# Side-chain changes in a minibinder against a nuclear transport factor 2 family protein

The target is a nuclear transport factor 2 family protein from Bacteroidota.

Target sequence: MVETKIKEIWETYRACWSEANTAGRENKLNQIIAEDFEFYDPNIDLDGSQKLSDYMAQFQKDFPDCTFTITDFMIHHDRSLAHWDMVNSDKEVVGNGSDFAFYSDGKLKAVSSFFKES

Starting binder sequence: MRRLRRLVRQAAWLIRWSFMQVRFLIAEGGSDEEIEAAIRRARRFLRRQLRRIRRERRRERREER

Folding the sequences together gives this model.
Amino acid sequence: MVETKIKEIWETYRACWSEANTAGRENKLNQIIAEDFEFYDPNIDLDGSQKLSDYMAQFQKDFPDCTFTITDFMIHHDRSLAHWDMVNSDKEVVGNGSDFAFYSDGKLKAVSSFFKES
Amino acid sequence: MRRLRRLVRQAAWLIRWSFMQVRFLIAEGGSDEEIEAAIRRARRFLRRQLRRIRRERRRERREER
């Protein structure tokens, strides 16, 4: 898969974490997320675009003024590693981490999120 | 003081993120075991952040002396 497509998919995915309109968010996710999509972070796992959308909605409810900013993005062999900052409305970094992603058939297939604790 | 403020903000967001995950698991109908495990992980994250904050407070006090 070409790198420009991977970058487009990831930016759409990142923006969904801040998309408050549920129908719009779900429509965008349905375009980029594989049917057998899997998401993992240190505490939960989930599958499919609907559960992912629900998780994004919960994030927005609990962090209403926060967004994710990508600070570095690397691609090879249909995989990406994104370093991110979560920033509040004052542009302060309140958290950070990294997401490893796998792509297949023009879609985002899997994401594993890791939180930086140091 | 800027380092300590940053550490406290980071600890606060980890705690908030952990509680968000617990709320999500409850809303999704997660088992008692899944919810309990998430709470245990949240406790572990909190303990680590408190240790980091205590170390930084000790370091800043030494620098002020």

Every gain, loss and neutral result below, like every structure, is computed rather than measured.

## Trp13Phe

Trp13Phe is predicted to be tolerated, and the starting design remains the running best. In the binder's first helix, Trp13 lies against target Trp84, Met86, Val94, Gly95 and Phe115. Phenylalanine trades target Trp84 for Phe63 and keeps the rest, so a smaller aromatic ring seems sufficient for this nonpolar patch.

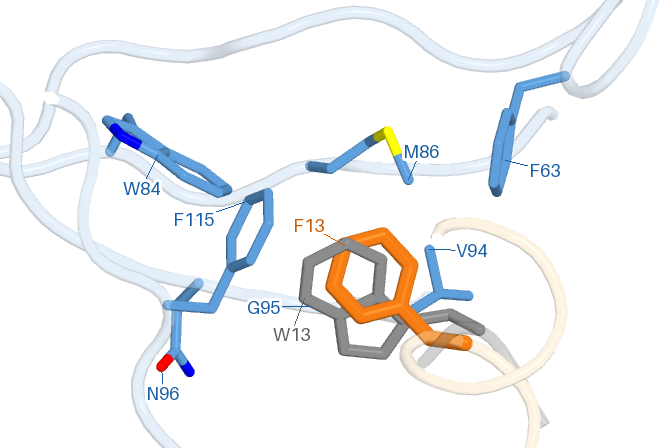
Trp13Phe, with the old side chain gray, the new one orange and target residues, including Phe63, Trp84 and Phe115, blue. The close-ups each come from a single predicted structure, whose polar contacts are dashed; the text goes by what most predictions agree on, which may be fewer bonds.

## Trp13Phe/Phe24Lys

The Trp13Phe/Phe24Lys variant ranks far lower and is dropped. It cannot be placed reliably on the target, so its contacts are unknown. Since Trp13Phe alone is neutral, suspicion falls on the lysine. Phe24, on the first helix, covers target Ile44, Leu46, Asp54, Tyr55 and Gln58, where a flexible, charged chain probably substitutes poorly for a ring.

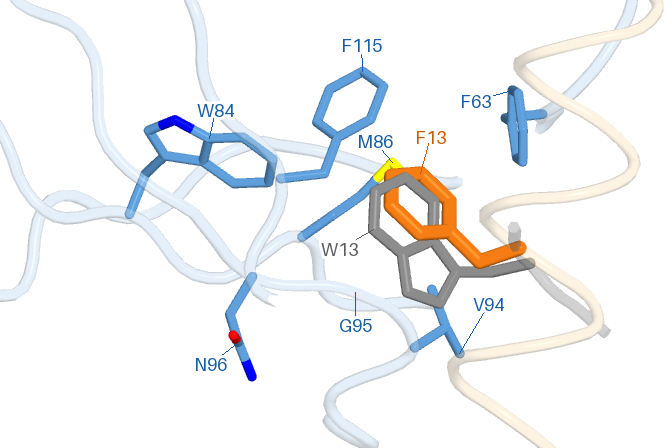
Trp13Phe from this pair, with target Trp84, Met86, Val94 and Phe115.

## Gln10Glu

Predicted affinity increases with Gln10Glu, which becomes the running best. The glutamine, in the first helix, hydrogen bonds to the backbone of target Lys116. Glutamate instead rests against target Glu117 and Ser118, bonding to the serine's backbone and side chain.

Elsewhere, binder Trp17 gains hydrogen bonds to target Asp41 and Tyr55, while binder Arg41 and Arg52 lose some hydrogen bonding. A carboxylate is a good acceptor for serine's donor groups, though the benefit may also come through Trp17.

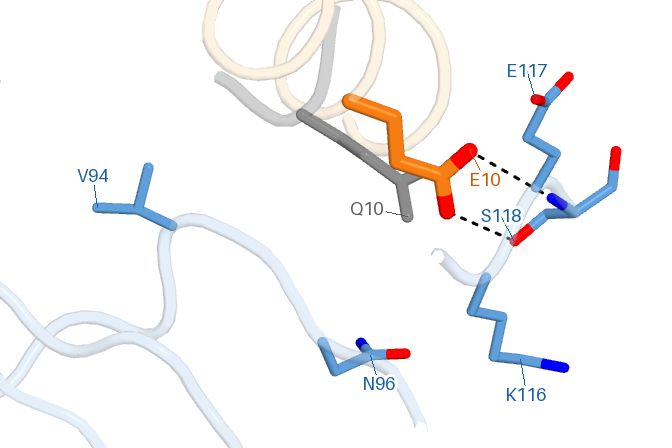
Gln10Glu beside target Lys116, Glu117 and Ser118.

## Arg3Tyr

Arg3Tyr underperforms in silico and is not kept. Neither side chain, near the start of the first helix, makes lasting contact with the target, so the effect is presumably indirect. Binder Glu10 loses its bonds to target Ser118 and binder Leu14 leaves target Phe115, which may outweigh gains such as a salt bridge from binder Arg9 to target Glu92.

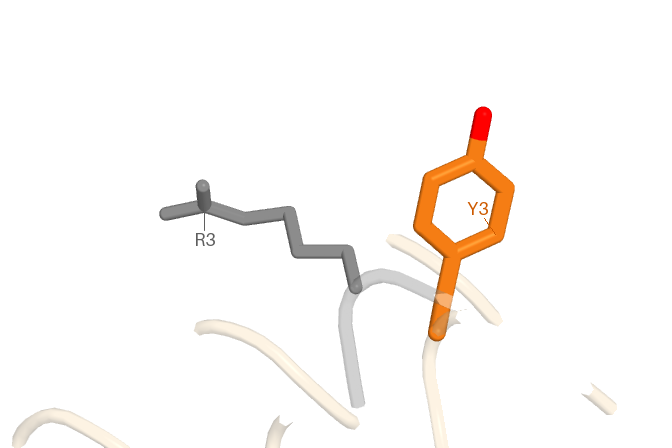
Arg3Tyr, with the old binder laid onto the new pose and no target residue near enough to draw.

## Trp13Phe/Arg16Ala

Together, Trp13Phe/Arg16Ala are expected to hurt, so the running best stands. Phe13 retains the tryptophan's partners and adds target Phe63 and Trp84. One helical turn along, Ala16 touches target Phe63 just as arginine does. These contacts do not explain the decline, although the earlier neutral result for Trp13Phe points toward the loss of arginine.

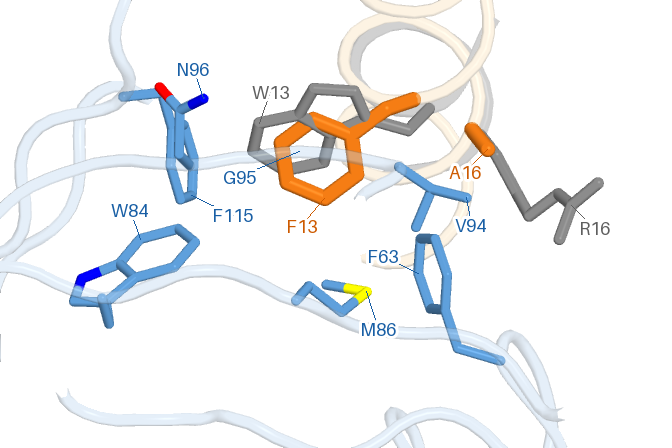
Trp13Phe/Arg16Ala with target Phe63, Trp84, Met86 and Phe115.

## Glu10Asn/Gln49Val

Glu10Asn/Gln49Val ranks lower and is set aside. Asn10 bonds to the backbones of target Lys116 and Ser118 but misses the serine side chain, and binder Trp17 loses its bonds to target Asp41 and Tyr55. On the second helix, Gln49 only grazes target Glu117, and valine has no persistent partner. Undoing the gains of Glu10 is a plausible cause, but neither change is tested alone.

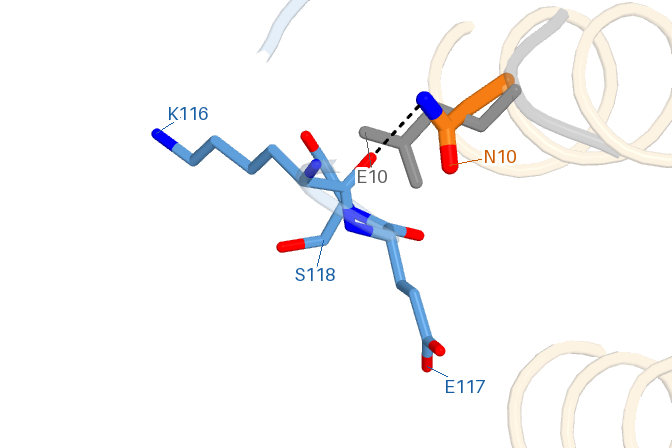
Glu10Asn near target Lys116, Glu117 and Ser118.

## Arg6Leu

Arg6Leu is predicted to be advantageous and joins Gln10Glu in the running best. Early in the first helix, arginine's hydrogen bond to target Ser118 gives way to simple packing against the same residue. Leucine suits helices and has no charge to desolvate, which may make it a better neighbor for the target's C-terminus.

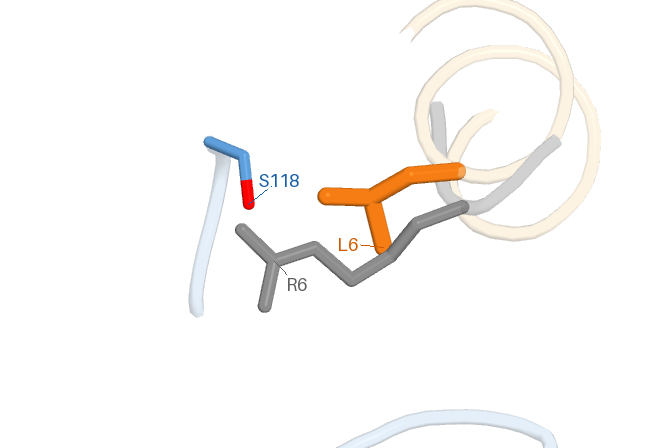
Arg6Leu next to target Ser118.

## Glu10Arg

With Glu10Arg, predicted affinity decreases sharply, so glutamate stays. Arginine bonds to target Asn96 and the Lys116 backbone and still touches Glu117, but gives up Ser118. Binder Leu6 and Arg52 lose their hold on that serine too. A positive charge might look attractive near target Glu117, yet it forms no salt bridge, and engaging the serine appears to matter more.

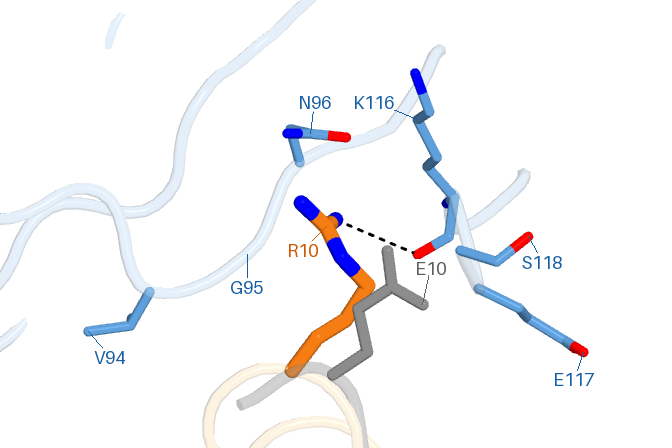
Glu10Arg among target Asn96, Lys116, Glu117 and Ser118.

## Trp17Phe

Trp17Phe is predicted to be damaging and is discarded. From the middle of the first helix, binder Trp17 contacts target Tyr55, Phe59, Phe63, Phe68, Met86 and Phe115 and hydrogen bonds to Asp41 and Tyr55. Phenylalanine keeps only target Phe59, Phe63 and Phe115. It is smaller and lacks the indole NH, so poorer fit and lost bonds may both contribute.

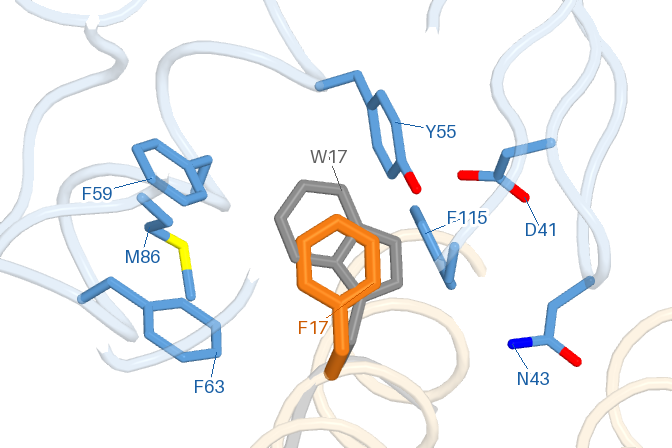
Trp17Phe with target Asp41, Tyr55, Phe59, Phe63 and Phe115.

## Gln21Ala

Gln21Ala outperforms the running best in silico and is carried forward. The glutamine touches target Asn43 and Ile44, whereas alanine reaches only Asn43. Meanwhile binder Trp17, one turn away, gains contact with the target's own Trp17. A small, helix-favoring residue may give its large neighbor room to settle.

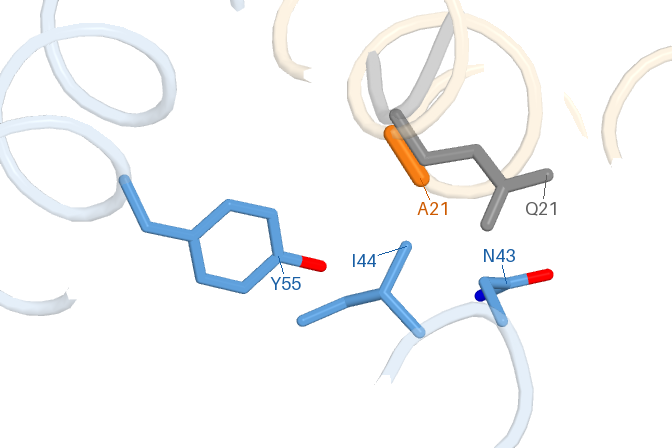
Gln21Ala beside target Asn43, Ile44 and Tyr55.

## Leu14Ser/Arg16Ile

A large drop in predicted affinity follows Leu14Ser/Arg16Ile, and neither first-helix change is kept. Leu14 lies against target Phe115 and Glu117, while serine makes no stable contact. Ile16 preserves arginine's contact with target Phe63. Binder Leu6, Phe24 and Gln49 also lose interactions. Uncovering target Phe115 could be costly, as could introducing residues less suited to a helix, but the two changes cannot be separated.

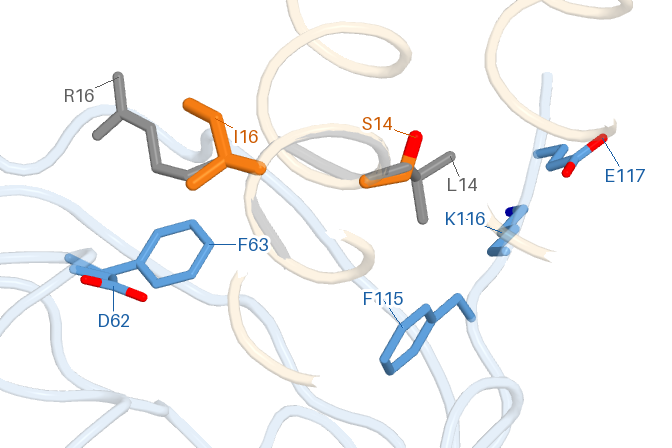
Leu14Ser/Arg16Ile with target Asp62, Phe63, Phe115 and Glu117.

## Phe24Tyr

Phe24Tyr ranks about level with the running best, which keeps phenylalanine. Both rings sit against target Leu46, Asp54, Tyr55 and Gln58, and the added hydroxyl bonds to the backbone of target Lys51. That bond may only repay the cost of taking the hydroxyl out of water.

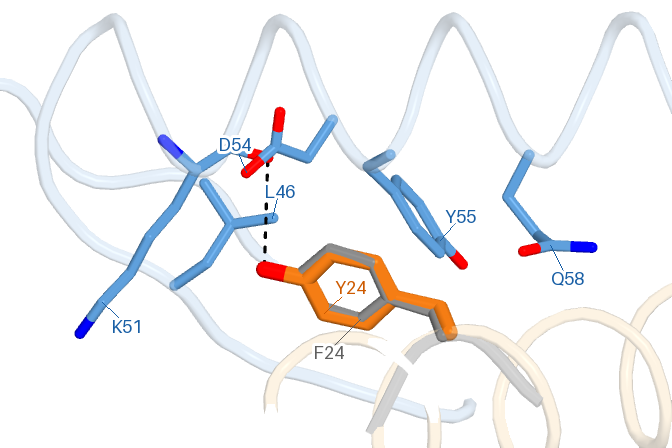
Phe24Tyr among target Leu46, Lys51, Asp54, Tyr55 and Gln58.

## Phe45Tyr

Phe45Tyr is expected neither to help nor to hurt and is not adopted. On the second helix, Phe45 only brushes target Glu117, while tyrosine leans on target Pro42. Losses elsewhere may offset this: binder Ala21 leaves target Asn43, and binder Gln49 and Arg52 lose polar links to target Glu117.

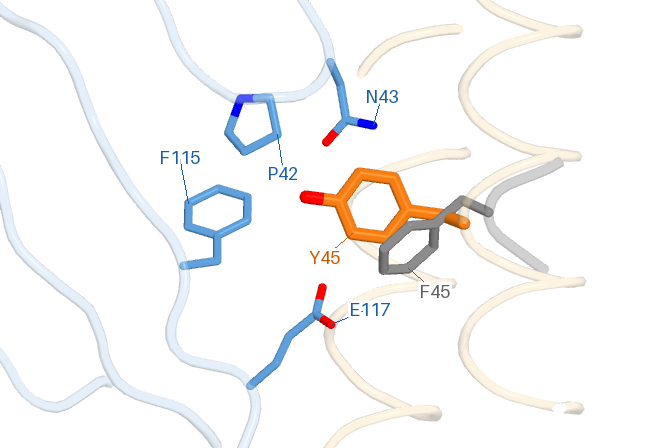
Phe45Tyr near target Pro42, Asn43, Phe115 and Glu117.

## Met20Gln

Predicted affinity decreases with Met20Gln, so methionine is retained. This first-helix residue nestles among target Tyr55, Gln58, Phe59, Asp62 and Phe63. Glutamine keeps all but Phe63. The side chains are similar in length, but a polar amide probably suits these aromatic surroundings less well than a thioether.

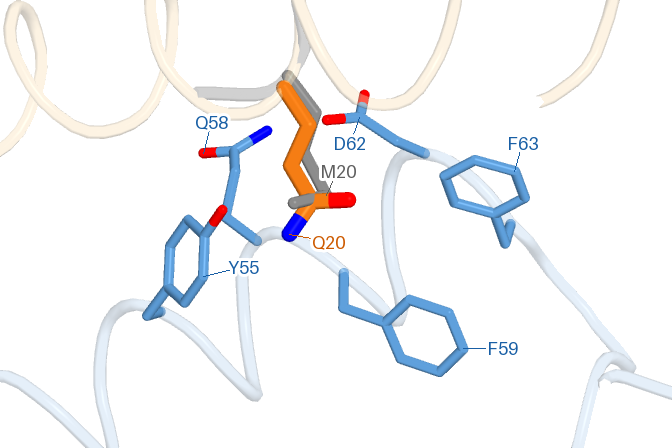
Met20Gln with target Tyr55, Gln58, Phe59, Asp62 and Phe63.

## Leu14Gln/Arg41His

Leu14Gln/Arg41His ranks higher, and both changes enter the running best. Gln14 gives up leucine's contact with target Glu117 but, unlike serine, stays against Phe115, and it adds a bond to the Lys116 backbone. On the second helix, Arg41 bonds to the backbone of target Asn43. Histidine instead bonds to the Pro42 backbone and the Asn43 side chain, and rests against Asn43.

Binder Leu7 also takes over from Leu6 at target Ser118, and binder Trp13 regains target Trp84. Better hydrogen bonding to the target's loops may explain the gain, though neither change can take the credit alone.

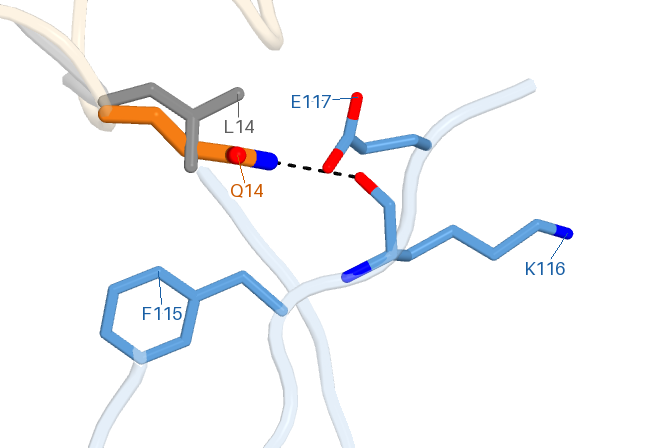
Leu14Gln beside target Phe115, Lys116 and Glu117.

## Glu10Leu/Phe24Leu

Glu10Leu/Phe24Leu is predicted to be severely damaging and is rejected. No trustworthy arrangement of the complex emerges, leaving only the old contacts to reason from. Leu10 cannot reproduce glutamate's hydrogen bonds to target Ser118, and Leu24 offers less surface than a ring to target Leu46, Asp54, Tyr55 and Gln58. Either or both could be responsible.

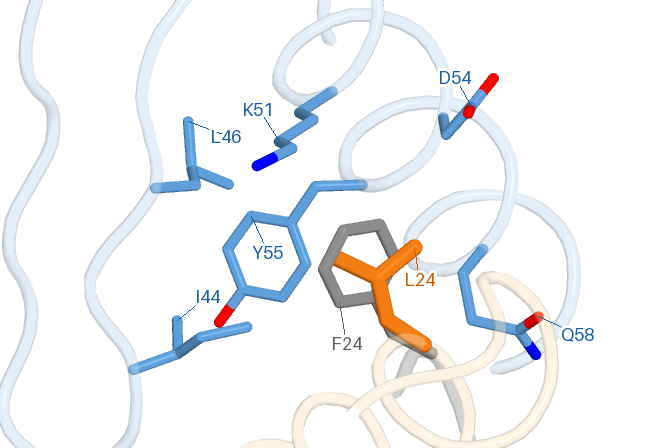
Phe24Leu with target Leu46, Asp54, Tyr55 and Gln58.

## Met20Gln in the Gln14/His41 background

Applied to the updated running best, Met20Gln ranks far lower and is again left out. Glutamine once more misses target Phe63. This time binder Arg9 also loses its contacts with target Val93 and Val94, and binder Arg52 its salt bridge to target Glu117. The wider disturbance may account for the larger penalty.

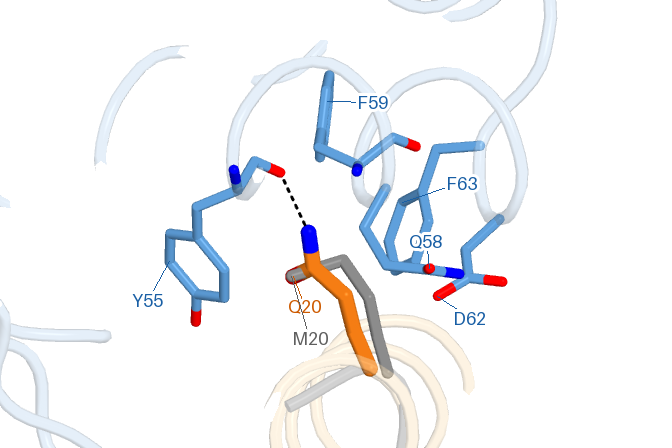
Met20Gln in this background, with target Tyr55, Phe59, Asp62 and Phe63.

## Trp17Met/Phe24Tyr

Trp17Met/Phe24Tyr leaves predicted affinity about the same, and the running best is unchanged. Met17 keeps only target Phe59, Phe63 and Phe115, losing tryptophan's other packing and its bonds to Asp41 and Tyr55. Tyr24 exchanges target Leu46 for Ile44.

The contacts do not explain this tolerance, since Phe17 has the same partners and ranks lower. Flexible methionine may fit better, or the tyrosine and the newer background may compensate. Either way, the indole's hydrogen bonds do not appear indispensable.

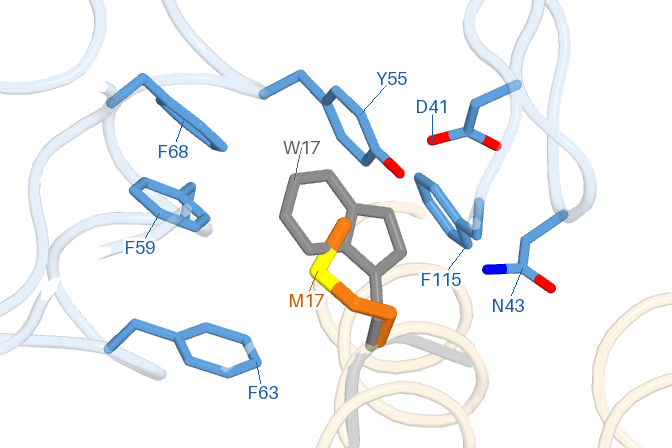
Trp17Met with target Asp41, Tyr55, Phe59, Phe63 and Phe115.

## Arg6Leu/Gln10Glu/Leu14Gln/Gln21Ala/Arg41His

The overall best design carries these five changes. It ranks far higher than the starting binder, and its interface is predicted with confidence.

Final binder sequence: MRRLRLLVREAAWQIRWSFMAVRFLIAEGGSDEEIEAAIRHARRFLRRQLRRIRRERRRERREER

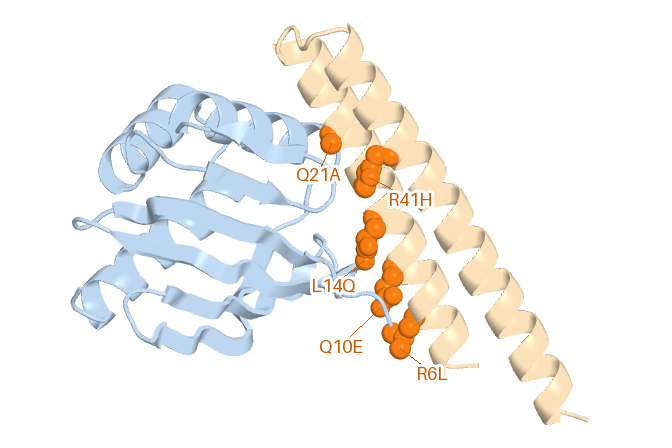
The whole final complex, with the target pale blue, the binder pale orange and side chains that differ from the start as orange spheres.

The predictions favor a first helix that presents large, mostly nonpolar side chains at binder positions 13, 17, 20 and 24 to the target's aromatic-rich surface. Position 13 accepts tryptophan or phenylalanine, position 20 prefers methionine, and position 24 accepts phenylalanine or tyrosine. Position 17 favors tryptophan over phenylalanine, with methionine tolerated alongside Tyr24. Next to this core, position 21 does better as a small alanine.

Around the edge, they favor hydrogen bonds to the target's loops, most clearly from binder Glu10 to target Ser118. Binder Gln14 and His41 help as a pair, reaching target Lys116, Pro42 and Asn43, and leucine is preferred to arginine at binder position 6. In the final model, binder Arg23 forms a salt bridge with target Asp62, as do binder Arg48 and Arg52 with target Glu117, though no variant changes these arginines.

The binder changes they disfavor individually are Arg3Tyr, Glu10Arg, Trp17Phe and Met20Gln. With less certainty, because the evidence comes from pairs, they also argue against asparagine or leucine at position 10, serine at 14, replacing Arg16, lysine or leucine at 24, and valine at 49.